# Shaping a minibinder for an Acidilobus cysteine-rich domain protein

A tryptophan on a loop marks this site, with arginines, a lysine and a leucine-rich helical patch nearby. The target is a cysteine-rich domain-containing protein from Acidilobus, possibly just one domain of it, and the binder is a helical minibinder of 92 residues.

Target sequence: MALGGGGSGRLLFTGALYQLVPYIEGTVELLRSLERAEGVSWAALRAARVASRRLDLSLLVRPDPELVEWSRRVLRSMARLLLASGAEFDYVPELSDMYSGALLRDYGMAEAFRRHAERVVRAVRSAGYEELIVVDPHTMDTVTRGYQEVLGEGLRAVNYMELVRPTARRGLAATVHDSCVYARKLGIVDRPRELLREAGVNVTEVSRSGRWTYCCGGPLEALLPSLAQAVAATRVRELAGAGDTAITMCPICYVNLRRASRSSGVPIRLLDLAEVIGGE

Starting binder: MIMEFDDAFEKFFKIFEKLKKEKGLSDEQVIILAKFSASMASGNYQPVLQIVVAQGDKEKLEKVEKLIEKVKNLEDIVKIVLYAFGVDDEPN

A model of the two together, with the target as the first chain:
Amino acid sequence: MALGGGGSGRLLFTGALYQLVPYIEGTVELLRSLERAEGVSWAALRAARVASRRLDLSLLVRPDPELVEWSRRVLRSMARLLLASGAEFDYVPELSDMYSGALLRDYGMAEAFRRHAERVVRAVRSAGYEELIVVDPHTMDTVTRGYQEVLGEGLRAVNYMELVRPTARRGLAATVHDSCVYARKLGIVDRPRELLREAGVNVTEVSRSGRWTYCCGGPLEALLPSLAQAVAATRVRELAGAGDTAITMCPICYVNLRRASRSSGVPIRLLDLAEVIGGE
Amino acid sequence: MIMEFDDAFEKFFKIFEKLKKEKGLSDEQVIILAKFSASMASGNYQPVLQIVVAQGDKEKLEKVEKLIEKVKNLEDIVKIVLYAFGVDDEPN
């Protein structure tokens, strides 16, 4: 017997972004190789990026096992936080884990994005859900503003950070890496810090924080992947200057900074916000 | 209306090719400016904002954000991108 059923009108909507991160990383590496190849057309490069989102990624790339485990751990932490909060919501895998279409939008594939958005909105509404609980900035921006732009209507969404409280108390010292989507597009800067403070985390801010965030290079990925990598490396150095641990709140930022740390040789421990406030 | 990136890129590429000599642009710079302009026309302003953030000028970031709010046409985008990359001074 399922508990907390659809009577709430609220659906946990992961947008599959944390689940797909290991496969997104493999796709990014492929696209970087294609960028270096002479004669590769814009259309071929964009088609390869879109195909990785329209197909089962397990068929195209082998995911990094460490990232698979990390994404599962983060999602478990989020589930525990939401259950502890007493928030009522449904989790229906075939609906909750639909991809939002964020990369279709980011890569400027307007018609493909519109068609996908229509499918998601129809599925969610026909199942009777009024509001989504979202767990990452790309999904949040996409299902609200993105769908509004292409359909004339978006979905209502609340970020999981608004619903939860820490279930662990930490003696951790860390800095914060702000997602440029949360900070500049969605105006979400304070809530992550409130949660960290409540969890006892000693936060040291870098100079490029909040709306001023330097970003992880994600926005540049579609245009100039090599520049995106250089931006991520610069950000890693800035974060490492504040200490050995940085807190992320977006899986795209996590993988970009992780890759940049490894390639630049600048060590930094990266933790998702949910891991920190949820314990484990 | 949000444009397809490829359609926008073709339009901006032609615009920057015409401005190439006047603005002292290389062939590579024309392509880059067209890419960033096409990104804006397809609804994604974050790449342009990142270029400004990389310059370390908070006042310029605020100015660019205000210009983005007023965008009405392709010419507005061209002015913003030229300003953001330091090719032109702030648009009037």
């Amino acid at each position: 017997m399922a508990l907390g059923g659809g009577g709430s009108g609220r659906l946990l909507f992961t947008g599959a972004l944390y689940q797909l991160v290991p496969y997104i990383e493999g796709t990014v590496e492929l696209l970087r190789s294609l960028e270096r190849a002479e004669g590769v057309s814009w259309a071929a490069l964009r088609a390869a990026r879109v195909a990785s989102r329209r197909l089962d990624l397990s068929l195209l790339v082998r995911p990094d096992p460490e990232l698979v485990e990390w994404s599962r751990r983060v999602l478990r932490s989020m589930a525990r936080l939401l259950l502890a909060s007493g928030a009522e919501f449904d989790y229906v895998p075939e609906l909750s884990d639909m991809y939002s279409g964020a990369l279709l939008r980011d890569y400027g594939m307007a018609e493909a994005f519109r068609r996908h958005a229509e499918r998601v909105v129809r599925a969610v509404r026909s199942a009777g859900y009024e509001e989504l609980i979202v767990v990452d900035p790309h999904t949040m921006d996409t299902v609200t503003r993105g769908y509004q732009e292409v359909l004339g209507e978006g979905l209502r969404a609340v970020n999981y950070m608004e619903l939860v409280r820490p279930t662990a108390r930490r003696g951790l010292a860390a800095t914060v890496h702000d997602s440029c989507v949360y900070a500049r597009k969605l105006g979400i800067v304070d809530r992550p810090r409130e949660l960290l403070r409540e969890a006892g985390v000693n936060v040291t801010e870098v100079s490029r924080s909040g709306r001023w965030t330097y970003c992880c290079g994600g926005p540049l990925e579609a245009l100039l992947p090599s520049l995106a990598q250089a931006v991520a490396a610069t950000r890693v150095r800035e974060l490492a200057g504040a200490g050995d641990t940085a807190i992320t709140m977006c899986p795209i930022c996590y993988v970009n900074l992780r890759r940049a740390s490894r390639s630049s040789g600048v060590p930094i421990r990266l933790l998702d916000l949910a891991e920190v406030i949820g314990g484990e | 209306m949000i444009m397809e990136f490829d359609d926008a890129f073709e339009k901006f590429f032609k615009i920057f090719e015409k401005l190439k000599k006047e603005k002292g642009l290389s062939d590579e710079q024309v392509i880059i400016l067209a890419k960033f302009s096409a990104s804006m026309a397809s609804g994604n302003y974050q790449p342009v904002l990142q270029i400004v953030v990389a310059q370390g000028d908070k006042e310029k970031l605020e100015k660019v954000e205000k210009l983005i709010e007023k965008v009405k046409n392709l010419e507005d985008i061209v002015k913003i991108v030229l300003y953001a990359f330091g090719v032109d001074d702030e648009p009037n």

All structures and outcomes here are computed rather than measured, with each substitution's effect inferred from how a model rates the predicted interface.

Each variant is made from the incumbent, the best design so far. Substitutions are always in the binder, as are residues numbered below 100 unless marked otherwise; higher numbers belong to the target.

## Variant 1

Q: What does L49->F/V53->A do in binder helix 3?

A: Predicted binding is reduced, and the start remains the incumbent. A53 keeps the backbone hydrogen bond to target R208 but loses valine's contact with Y214, while F49, like leucine, only grazes R184. The lost nonpolar contact is a plausible cause, though neither substitution is tested alone.

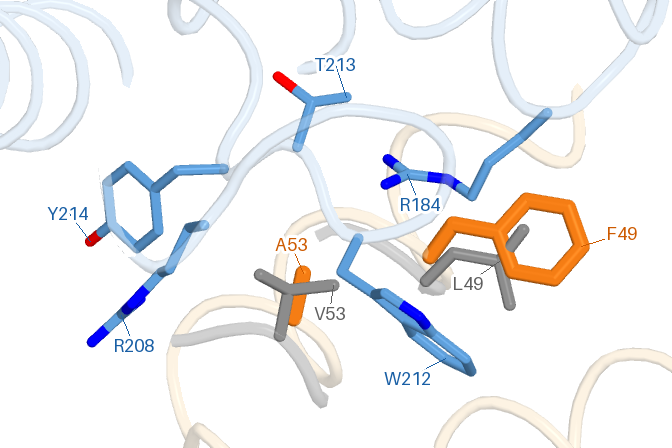
V53->A and L49->F near target R184, R208 and Y214, with old side chains gray, new ones orange and target residues blue. Dashes in these pictures mark polar contacts in a single prediction; some don't hold up in repeat predictions, and the text doesn't count them.

## Variant 2

Q: How does E4->D/A54->S fare, in the binder's opening loop and helix 3?

A: Predicted binding is essentially unchanged, so neither is kept. The shorter D4 loses glutamate's hydrogen bonds to the backbone of target A110 and E111. S54 trades nonpolar contact with Y214 for a hydrogen bond. Gains and losses may cancel.

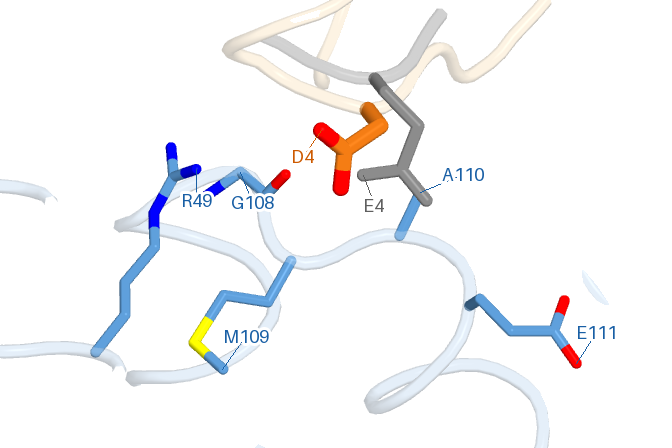
E4->D beside target R49 and G108 through E111.

## Variant 3

Q: What if E4->D/E65->D shortens acids in the loop and helix 4?

A: The pair is predicted to be tolerated, without displacing the incumbent. D65 preserves the salt bridge to target R211, suggesting that either acid can reach it. D4 again gives up its hydrogen bonds, perhaps offset by new contacts from binder I2 and Q46.

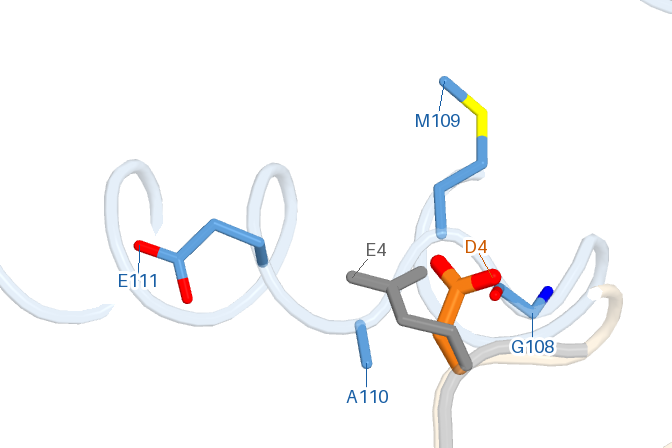
E4->D beside target G108, M109, A110 and E111.

## Variant 4

Q: What follows from D57->E/L61->F, in helix 4 and the loop before it?

A: This variant is expected to be a stronger binder and becomes the incumbent. L61 lay against target W212 alone, whereas F61 also reaches R184 and R211. An aromatic face suits both tryptophan and arginine's flat charged group. Position 57 only brushes W212 with either acid, so phenylalanine is the likelier contributor, although it is not isolated.

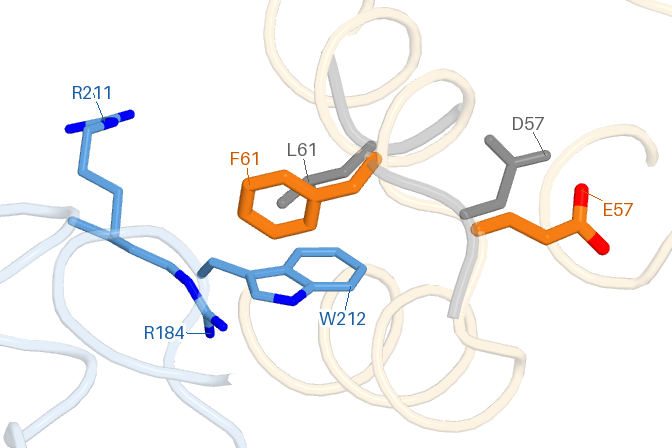
L61->F and D57->E with target R184, R211 and W212.

## Variant 5

Q: What happens when E4->I/K58->Y removes charges from the opening loop and helix 4?

A: The variant scores below the incumbent and is dropped. Isoleucine's side chain cannot hydrogen-bond to the target backbone at A110 and E111, and it finds no lasting contact instead. Y58 rests against W212 as lysine did, apparently offering little compensation.

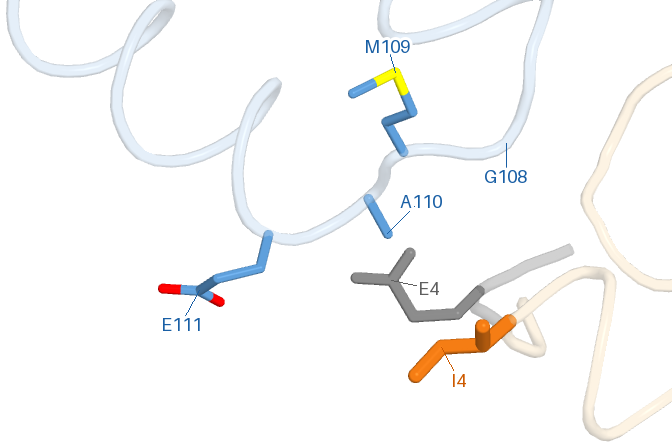
E4->I next to target G108 through E111.

## Variant 6

Q: How does helix 2 respond to F36->D/S42->K?

A: The pair is predicted to be severely damaging and is discarded. F36 nestled among target L220, L223 and L224, but D36 makes no stable contact. Position 42 stays peripheral, while binder E4 and K35 lose hydrogen bonds. Placing a small charged group opposite leucines probably explains much of the decline.

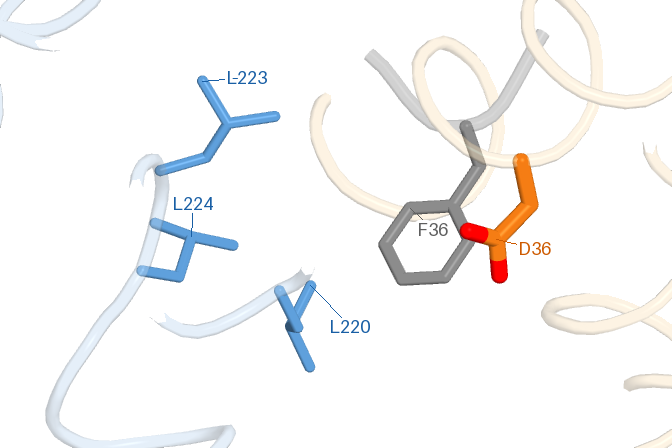
F36->D with target L220, L223 and L224.

## Variant 7

Q: What comes of adding aromatic rings with E4->W/V53->F?

A: The variant scores far below the incumbent, which stays. The model cannot place this binder reliably, so its contacts are unknown. Previously, E4 bonded to the target backbone and V53 fitted against W212 and Y214. Either larger ring might be too bulky for its place.

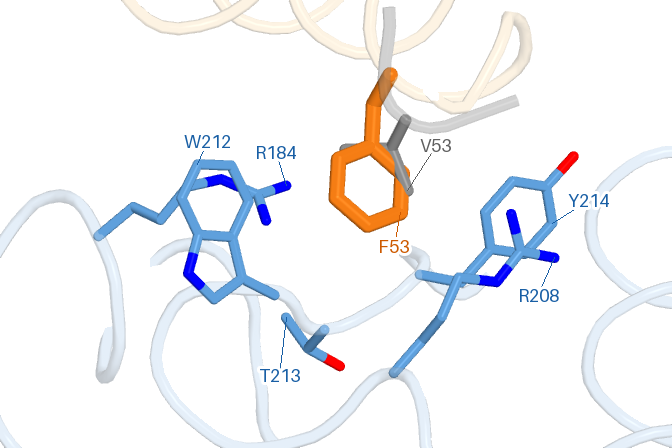
V53->F with target R184, R208, W212 and Y214.

## Variant 8

Q: What is the effect of putting acids on helix 3 with Y45->D/L49->E?

A: The calculation favors this variant, making it the incumbent. Y45 had no consistent partner, and L49 only skimmed target R184. Now D45 forms a salt bridge with K185, and E49 with R184. Complementing this positive patch appears to outweigh losses elsewhere, including binder D6's salt bridge to target R49.

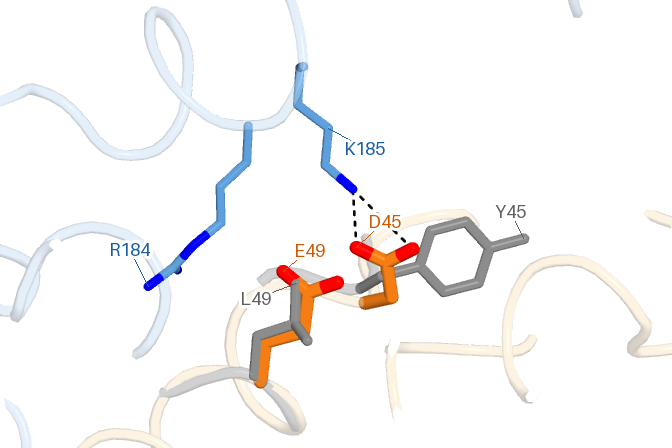
L49->E and Y45->D with target R184 and K185.

## Variant 9

Q: Where does Q46->M/P47->A, also in helix 3, leave the design?

A: It scores about level with the incumbent and is not adopted. M46 retains glutamine's contacts with target K185 and P219 but not C180. A47 still meets P219 but loses proline's reach to L220 and L223. The contacts alone do not explain why these losses cost so little.

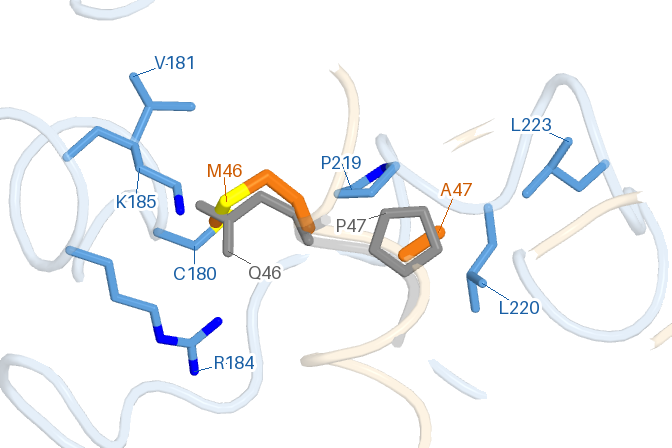
Q46->M and P47->A near target C180, K185, P219, L220 and L223.

## Variant 10

Q: What about Q46->L/E57->D, which returns position 57 to its starting residue?

A: Predicted binding is improved, and both substitutions carry forward. L46 touches the same target residues as glutamine: C180, K185 and P219. Leucine may better match the nonpolar surface formed by cysteine, proline and lysine's carbon chain. D57 remains at the fringe of W212, though its share cannot be separated.

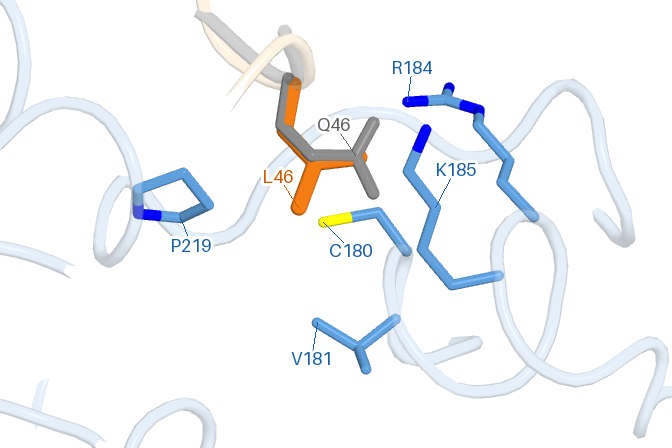
Q46->L among target C180, V181, K185 and P219.

## Variant 11

Q: What is the effect of further helix 3 acids, L46->E/Q50->D?

A: A weaker binder is expected, so the incumbent stands. E46 keeps target C180 and gains C215 but leaves K185 and P219. D50 preserves glutamine's hydrogen bond to the C215 backbone. Neither acid forms a salt bridge, so the cost may lie in partly burying unpaired charges.

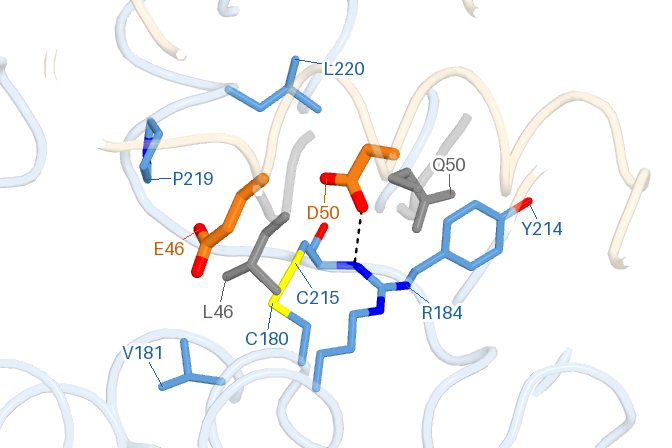
L46->E and Q50->D near target C180, C215 and P219.

## Variant 12

Q: How does D45->Q/K58->W, across helices 3 and 4, compare?

A: It is disfavored by the calculation and set aside. Neutral Q45 loses the salt bridge to target K185, and W58 simply takes lysine's place against W212. The missing charge pair may be responsible, despite a new one between binder E62 and target R211.

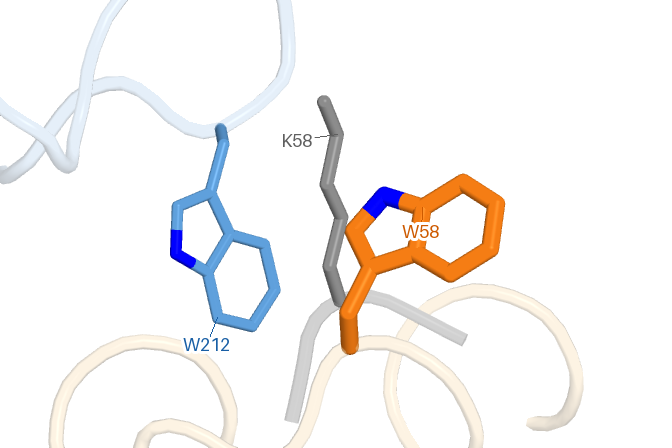
K58->W beside target W212.

## Variant 13

Q: What results from E4->D/F61->Q, in the opening loop and helix 4?

A: Predicted binding is sharply reduced, and the incumbent holds. No trustworthy bound arrangement emerges from which to read contacts. Since E4->D was tolerated in variants 2 and 3, albeit in other combinations, suspicion falls on removing the ring that lay against target R184, R211 and W212.

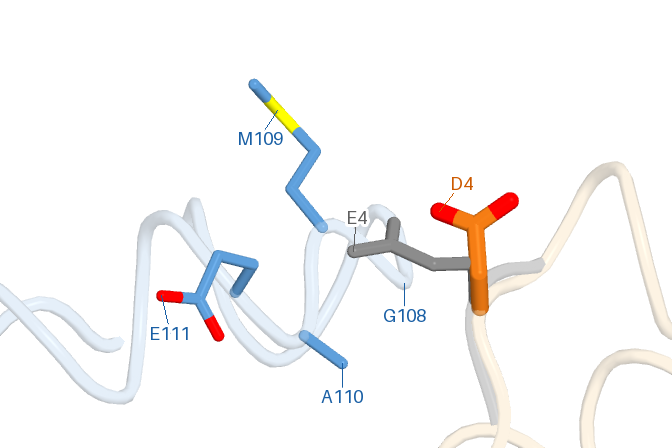
E4->D near target G108 through E111, with the variant laid onto the earlier design's pose.

## Variant 14

Q: What does P47->V/V53->Q do along helix 3?

A: The pair is predicted to be damaging and is not kept. V47 retains proline's partners, and Q53 adds hydrogen bonds to the backbone of target W212 and T213. However, binder K35 and Q50 lose theirs to L223 and C215. The binder may sit differently, but the contacts give no clear explanation.

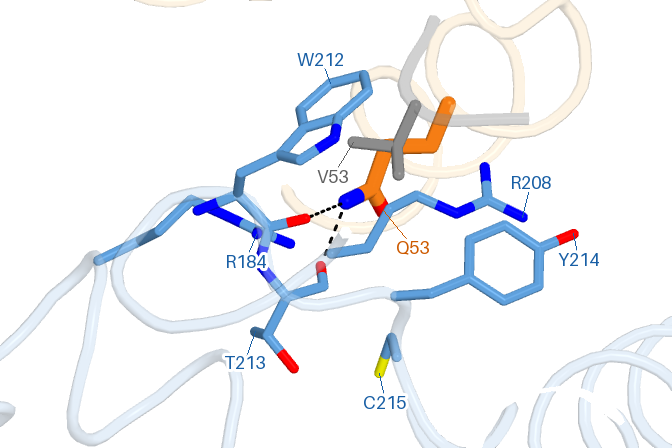
V53->Q with target R208, W212, T213 and Y214.

## The resulting design

The overall best is variant 10, which is expected to be a much stronger binder than the start. Its net substitutions are Y45->D/Q46->L/L49->E/L61->F.

Final binder: MIMEFDDAFEKFFKIFEKLKKEKGLSDEQVIILAKFSASMASGNDLPVEQIVVAQGDKEKFEKVEKLIEKVKNLEDIVKIVLYAFGVDDEPN

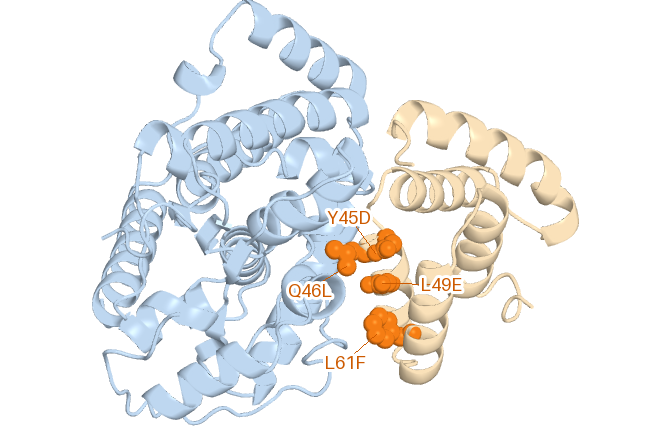
The whole final complex, with the target pale blue, the binder pale orange and side chains that differ from the start as orange spheres.

## What this target wants

Substitutions came in pairs, so preferences at single positions are inferences. The predictions favor aromatic rings at binder 36, against target L220, L223 and L224, and at binder 61, against R184, R211 and W212. They also favor modest nonpolar side chains on helix 3: L46 and P47 around target P219, and V53 beside W212 and Y214.

Acids are favored where they have partners: D45 and E49 at target K185 and R184, either acid at 65 for R211, and E4 at the backbone of A110 and E111, with aspartate tolerated there.

The predictions argue against charge at 36, unpaired acids at 46 and 50, hydrophobic residues at 4, and removing the charge at 45 or the ring at 61. Every variant that replaces V53 or puts an aromatic ring at 58 is also disfavored.